Scientist: The target is the cytochrome b5 heme-binding domain of Chlorella vulgaris nitrate reductase [NADH]: AKSFTMAEVETHTTMESAWFVVDGKVYDATPFLKDHPGGADSILLVAGIDATDEFNAIHSLKAKKQLLEYYIGELA

The starting nanobody, numbered sequentially, is: QLQLVESGGGLVQAGGSMRLSCAASGSIDGYLMGWHRQAPGKQRELVAAIRNGYTLYDDSVKGRFTISRDNTKNTVYLQMNSLKVEDTAVYYCARGESVYGRKAYWGQGTQVTVSS

Backbone model:
Amino acid sequence: AKSFTMAEVETHTTMESAWFVVDGKVYDATPFLKDHPGGADSILLVAGIDATDEFNAIHSLKAKKQLLEYYIGELA
Amino acid sequence: QLQLVESGGGLVQAGGSMRLSCAASGSIDGYLMGWHRQAPGKQRELVAAIRNGYTLYDDSVKGRFTISRDNTKNTVYLQMNSLKVEDTAVYYCARGESVYGRKAYWGQGTQVTVSS
């Protein structure tokens, strides 16, 4: 699997490119933002950070499954 | 090292309002800040979170609760309106370990009890 540093993840904080980390896995949520602009606050809240605790506390199973589809690699 | 102290909890009638405060001993600017709650016998759950002007709310509290912050006072607030008995819980404040997240620091909690 492709590997990314946290320093690289930290640069992806905008509507144009938004990444976050959960459980050591890196997700690129940028396509989700394009498809669901009304949900952008929840993604931008955690863009560029390790949001493991916050993501695992999210109650919507459908949202979790959708976001996990945007996996791009592992955190180094 | 970082201390988070919640206050403002207590007993309130259903339909009432209450404002919780979380005073941090260090900066909150740029950090992911959150309110969680834990009812007896249940798992701790996220209620609301705030970072850089973005907010997230649990569906059960949307429209009734508002998270806000004052970076100059290192304080996060939770305004709770239209309170229900099911909102009864210990409410905990959390701050990320760094501005880039990871493990949270937790306060000791403040009890909110909503009576019918």

Colleague: All structures and binding changes here come from computed predictions of each variant's interface, not from measurements.

Scientist: The first candidate is R51Y+Y54F, in the binder's CDR2. R51 hydrogen-bonds to the backbone of target L45 and A47 and rests against L45 and I49, while Y54 lies on target D41, L44 and L45. Is this a stronger or weaker binder than the starting design?

Colleague: Far weaker, by prediction, with no reliable placement on the target. Losing the arginine's hydrogen bonds is a plausible cause, but the two changes are not separated. The starting design remains the incumbent.

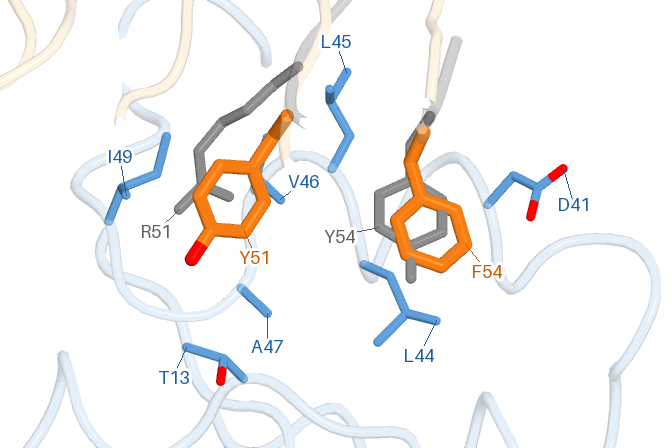
R51Y+Y54F near target D41, L44, L45, A47 and I49, with old side chains gray, new ones orange and target residues blue. Dashes in these pictures mark polar contacts in a single prediction; only those that persist from model to model count as bonds in the text.

Scientist: Binder Y54 covers target D41, L44 and L45, and G101 in CDR3 grazes target I49 and D50. Would the nanobody bind better or worse after Y54T+G101F?

Colleague: Much worse, the model suggests, and it finds no convincing complex. Threonine may cover the leucines poorly, or phenylalanine may not fit where glycine sits.

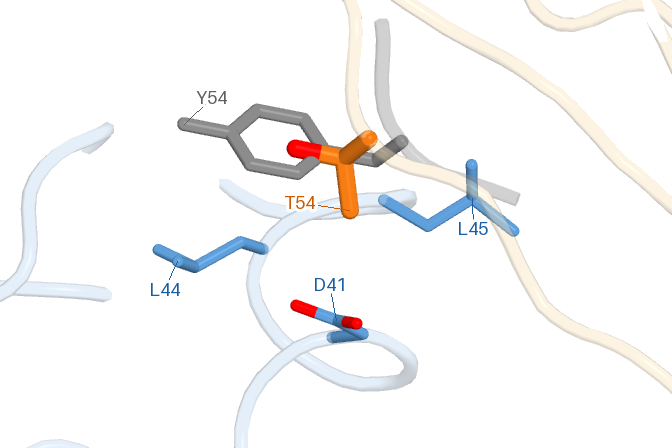
Y54T beside target D41, L44 and L45.

Scientist: Binder R51 holds the backbone of target L45 and A47, and L56, also in CDR2, leans on L45. Tell me what R51T+L56I does to affinity.

Colleague: It sharply lowers predicted affinity, leaving the binding geometry uncertain. Threonine is probably too short to reach those backbone groups, though isoleucine's different branching could also contribute.

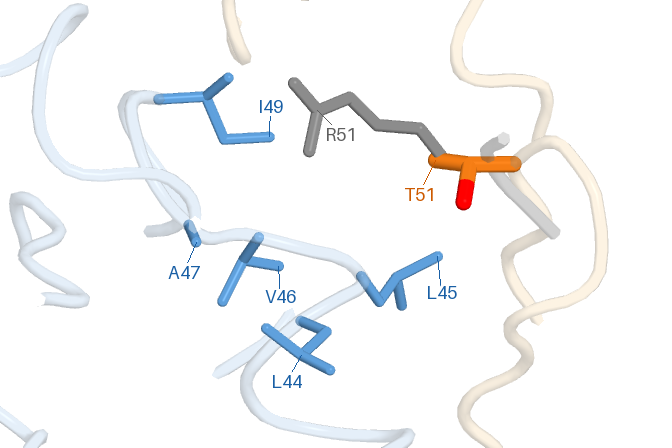
R51T near target L45, A47 and I49.

Scientist: E97, in the binder's CDR3, has no lasting contact with the target. Is the E97R variant a stronger binder than the incumbent?

Colleague: Yes, it is predicted to be stronger, and becomes the incumbent. R97 lies against target D50 and forms salt bridges with D50 and D53, so the gain likely comes from facing an acidic patch with a positive charge instead of a negative one. Nearby, binder Y100 moves from target E10 to L75, and both Y100 and R102 lose their backbone hydrogen bonds to target D50.

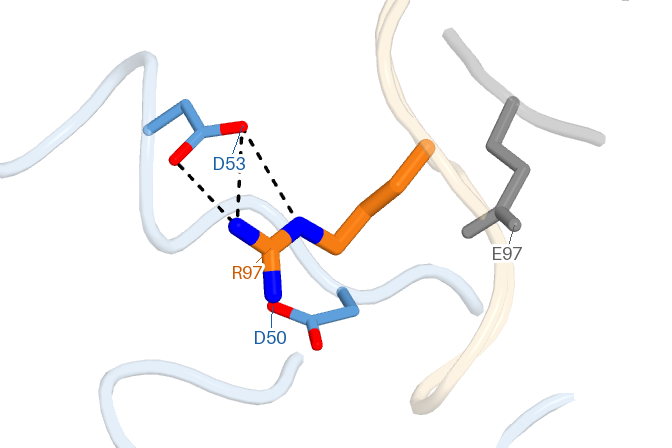
E97R beside target D50 and D53.

Scientist: Binder R97 now pairs with those aspartates, while its neighbor S98 touches target I49 and shares a backbone hydrogen bond with D50. In the model, does R97N+S98R tighten or loosen the complex?

Colleague: It loosens the modelled complex. N97 still touches target D50 but makes no salt bridges, and R98 merely repeats the serine's contacts. The charge apparently needs the proper position, since an arginine one residue along does not recover the pairing.

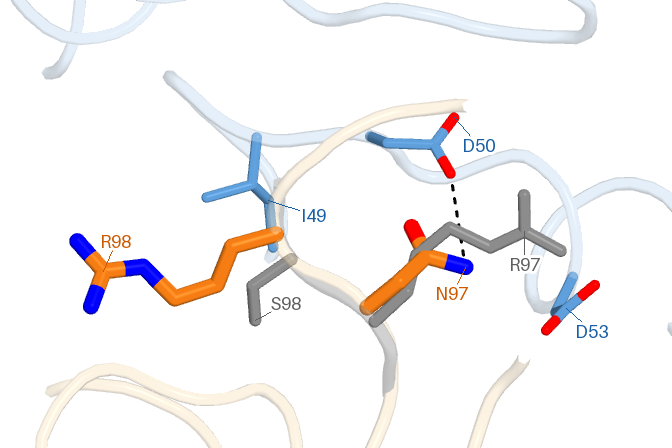
R97N+S98R near target I49, D50 and D53.

Scientist: Y54R+R97Y replaces the binder's ring on target D41, L44 and L45, and its arginine on D50 and D53. Is that a stronger or weaker binder than the incumbent?

Colleague: Weaker, in the prediction. R54 forms a salt bridge with target D41 and still meets both leucines, but Y97 finds no steady partner and binder Y100 leaves target L75. The new salt bridge seems insufficient to repay what is lost.

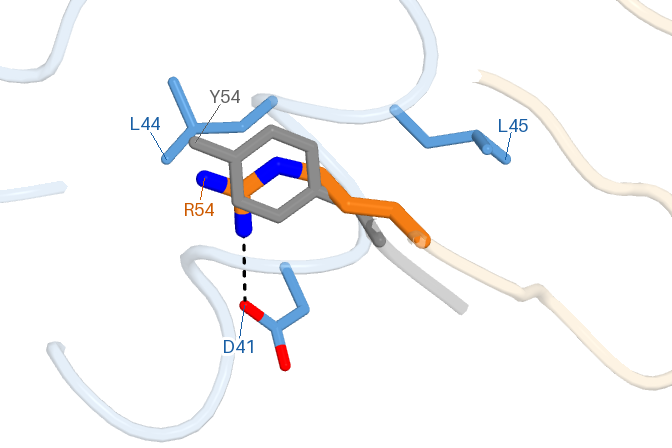
Y54R beside target D41, L44 and L45.

Scientist: Binder Y54 sits on that same patch, and S98 contacts target I49 and the D50 backbone. Would binding be better or worse after Y54F+S98G?

Colleague: Better, the model predicts, so both changes join R97 in the incumbent. F54 keeps all three of the tyrosine's partners, while G98 keeps the backbone bond but gives up target I49. The tyrosine hydroxyl looks dispensable, but the contacts don't explain the gain, and neither change can take the credit alone.

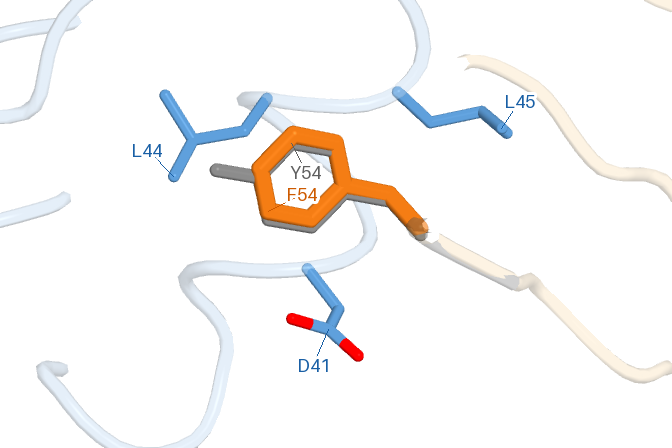
Y54F alongside target D41, L44 and L45.

Scientist: Binder R51 lies along target L45 and I49 and bonds to the L45 and A47 backbone. Tell me what R51V alone does to affinity.

Colleague: It greatly lowers computed affinity, and no dependable arrangement emerges. This isolates position 51. Arginine can lay its long stem on hydrophobic residues while its tip donates hydrogen bonds to backbone carbonyls. Valine, like tyrosine and threonine, probably cannot reproduce that combination.

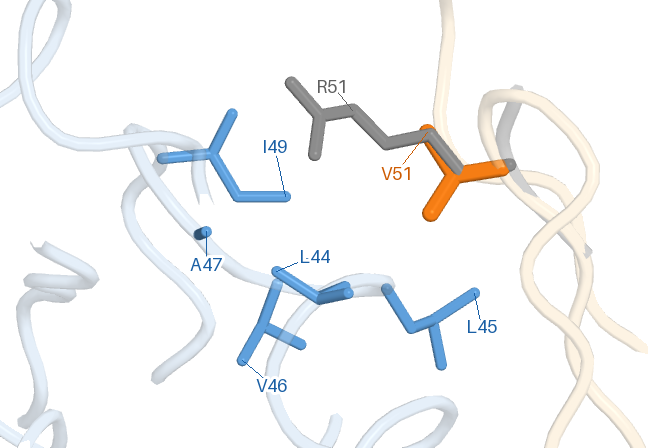
R51V laid onto the earlier design's pose, near target L45, A47 and I49.

Scientist: Y31, in the binder's CDR1, has no regular target contact, whereas F54 covers target D41, L44 and L45. Is Y31H+F54G a stronger binder than the incumbent?

Colleague: No, it is expected to be weaker. H31 also lacks a partner, and G54 only brushes target L45. Binder R97 picks up target T52 and regains a D50 salt bridge that is absent in the incumbent. Uncovering the leucines is the likelier cost, although Y31H is not tried separately.

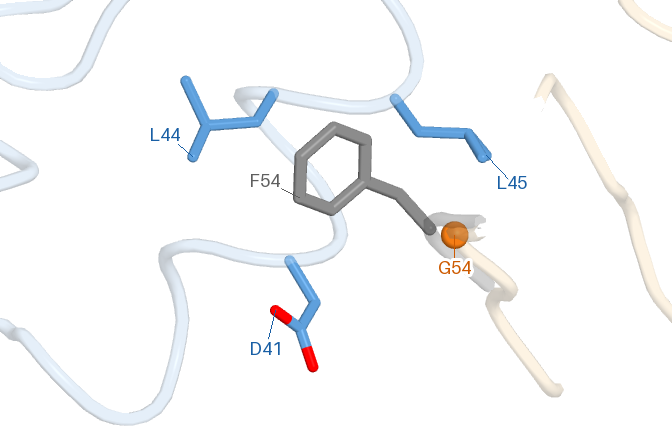
F54G near target D41, L44 and L45.

Scientist: In the incumbent, F54 rests on that leucine patch, and R97 touches target D50 and pairs with D53. Does F54S+R97E tighten or loosen the modelled complex?

Colleague: It loosens it severely, and the model cannot place the binder with confidence. Both changes could hurt, since one removes hydrophobic cover and the other returns a negative charge to the target's aspartates.

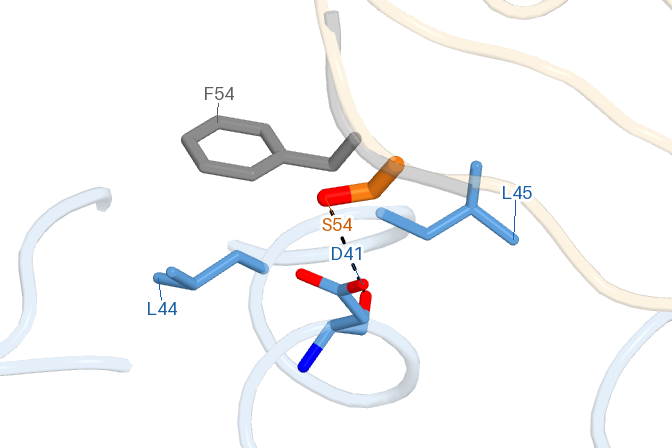
F54S beside target D41, L44 and L45.

Scientist: F54S+V99I replaces the same ring on the leucines, along with a CDR3 valine that only skims target M6, E10 and D50. Is this candidate stronger or weaker than the incumbent?

Colleague: Far weaker, as computed, again without a trustworthy complex. R97 is retained and V99I is a conservative change at the edge of the interface, so suspicion falls mainly on the serine, though it is not isolated.

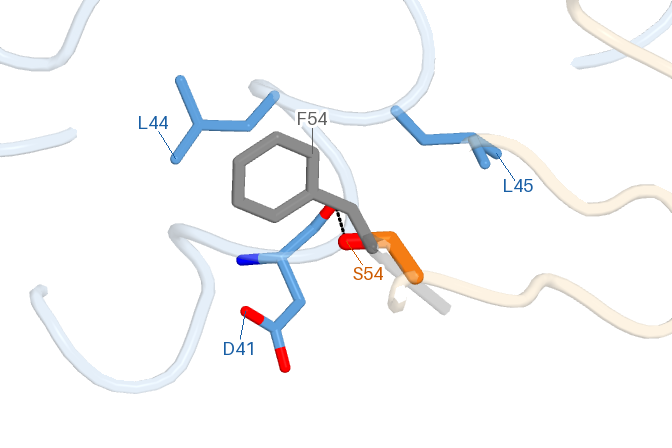
F54S with target D41, L44 and L45.

Scientist: L32, in the binder's CDR1, nestles against target L45, I49 and E54, and binder L56 now touches target S42 and L45. Would binding be better or worse after L32D+L56G?

Colleague: Much worse, according to the model, which settles on no clear binding mode. Aspartate would put a charge against hydrophobic side chains and near the like charge of target E54. Glycine would remove further cover from L45, so either change could be responsible.

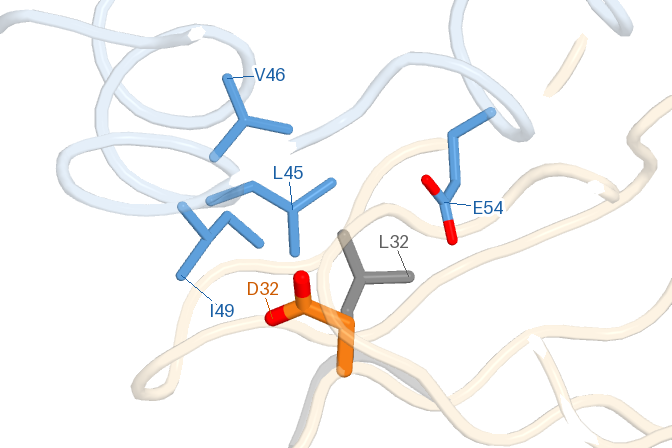
L32D laid onto the earlier design's pose, near target L45, V46, I49 and E54.

Scientist: Again take binder F54, on target D41, L44 and L45, and V99, just reaching M6, E10 and D50. Tell me what F54S+V99E does to affinity.

Colleague: Predicted affinity falls steeply. S54 touches target D41 and L45 but misses L44, and E99 hardly meets E10. Binder Y100 gains a backbone hydrogen bond to target E10 while coming off D50 and L75. Reduced hydrophobic contact and an added negative charge near acidic residues may both matter.

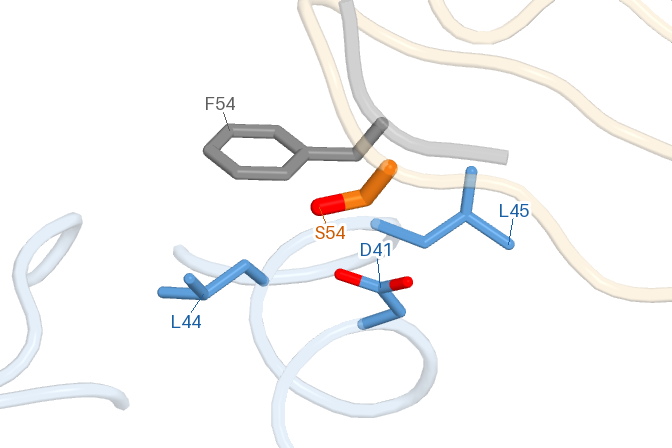
F54S near target D41, L44 and L45.

Scientist: Y100, in the binder's CDR3, lies against target D50 and L75. Is Y100L a stronger binder than the incumbent?

Colleague: No, it is modelled as weaker. L100 only grazes target E10, and binder L56 loses target S42. Binder R97 adds target T52 and a D50 salt bridge, and V99 settles on target E10, but these don't compensate. The tyrosine's longer, flat side chain probably reaches a surface that leucine cannot.

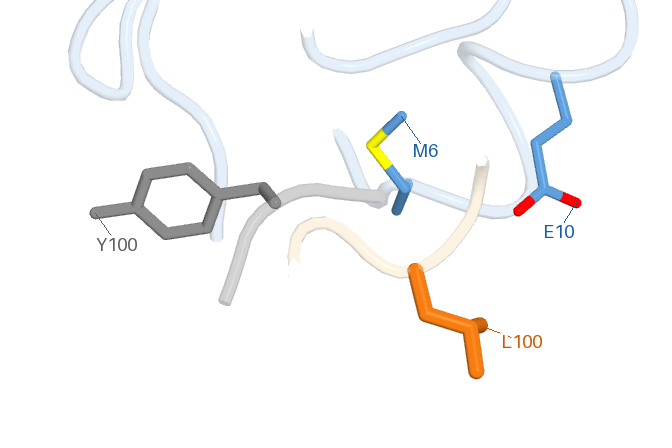
Y100L near target M6 and E10, with the old binder laid onto the new pose.

Scientist: Binder R97 touches target D50 and forms a salt bridge with D53. In the model, does R97H tighten or loosen the complex?

Colleague: It loosens the predicted complex greatly. H97 contacts target I49 and D50 and hydrogen-bonds to the D50 backbone, but the salt bridge is gone. Binder G98 loses its backbone bond to target D50, Y100 comes off D50, and L56 comes off S42. Being shorter and mostly neutral, histidine likely both forfeits the charge pairing and disturbs the loop.

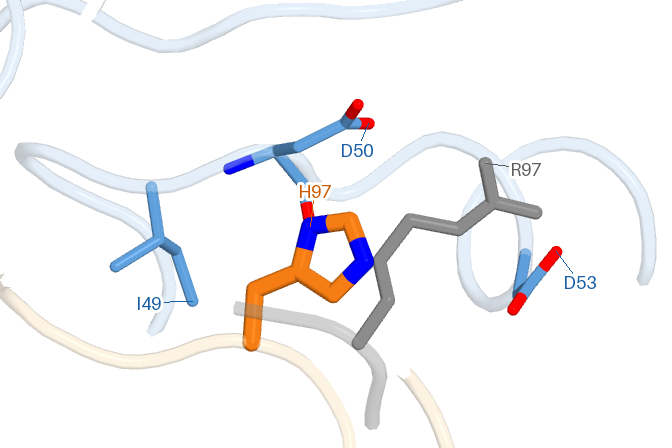
R97H beside target I49, D50 and D53.

Scientist: F54L replaces the binder's ring on target D41, L44 and L45 with a branched hydrophobic side chain. Is that variant stronger or weaker than the incumbent?

Colleague: Weaker, by prediction. L54 touches the same three residues, while binder R97 gains a salt bridge with target D50 and L56 loses target S42. The contacts alone don't settle why, but a broad ring may fit this helical surface more closely.

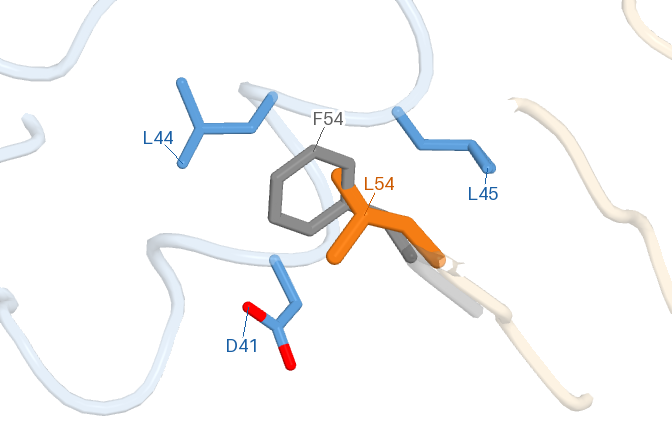
F54L alongside target D41, L44 and L45.

Scientist: Binder L56 rests on target S42 and L45, and G98 shares a backbone hydrogen bond with target D50. Would binding be better or worse after L56Y+G98S?

Colleague: Better, in the model, making this the incumbent. Y56 lies on target I58 instead, and the restored S98 recovers target I49 while keeping the backbone bond. Binder framework residue Q43 also gains a hydrogen bond to target H59. Engaging I58 and H59 may help, as may the return to I49, but the two changes are not separated.

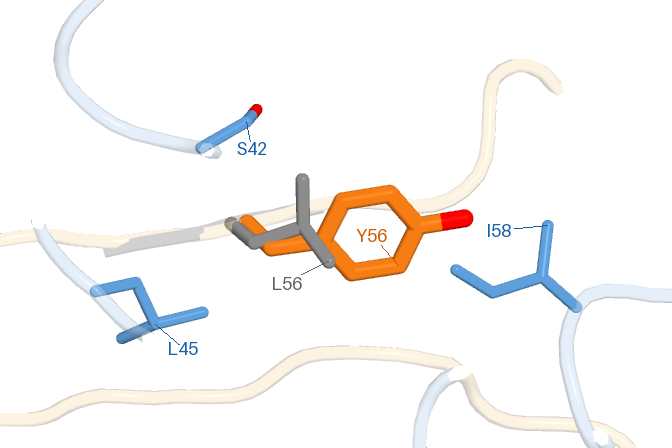
L56Y near target S42, L45 and I58.

Scientist: Which design comes out best overall?

Colleague: That last one, which is predicted to bind far better than the start. It carries Y54F+L56Y+E97R, with position 98 back to serine: QLQLVESGGGLVQAGGSMRLSCAASGSIDGYLMGWHRQAPGKQRELVAAIRNGFTYYDDSVKGRFTISRDNTKNTVYLQMNSLKVEDTAVYYCARGRSVYGRKAYWGQGTQVTVSS

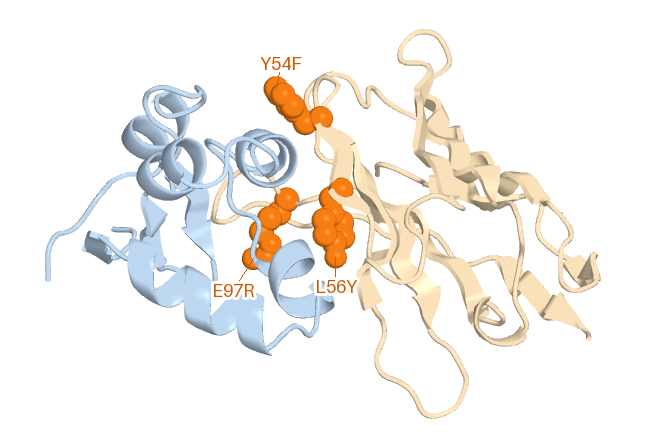
The whole final complex, with the target pale blue, the binder pale orange and the side chains that differ from the start as orange spheres.

Scientist: So what does this target want from a binder?

Colleague: The predictions favor hydrophobic cover for target L44, L45 and I49, next to a positive charge for D50 and D53. On the binder, that means leucine at 32, arginine at 51 to reach the target backbone, an aromatic ring such as phenylalanine at 54, and arginine at 97. Single changes support the choices at 51, 54 and 97, and also tyrosine at 100, which reaches target L75. The evidence for L32, Y56 and S98 comes only from paired changes.

In the best design, S98 holds the backbone of target D50 and Y56 covers target I58. The framework contributes too, with binder Q43 and R44 hydrogen-bonding to target H59, and binder L46 lying on target E54, A57 and I58.

The predictions disfavor replacing the arginine at 51 or 97, shifting the charge from 97 to 98, and giving up the ring at 54 or 100. They also suggest keeping acidic side chains away from binder positions 32, 97 and 99, all of which lie near acidic target residues.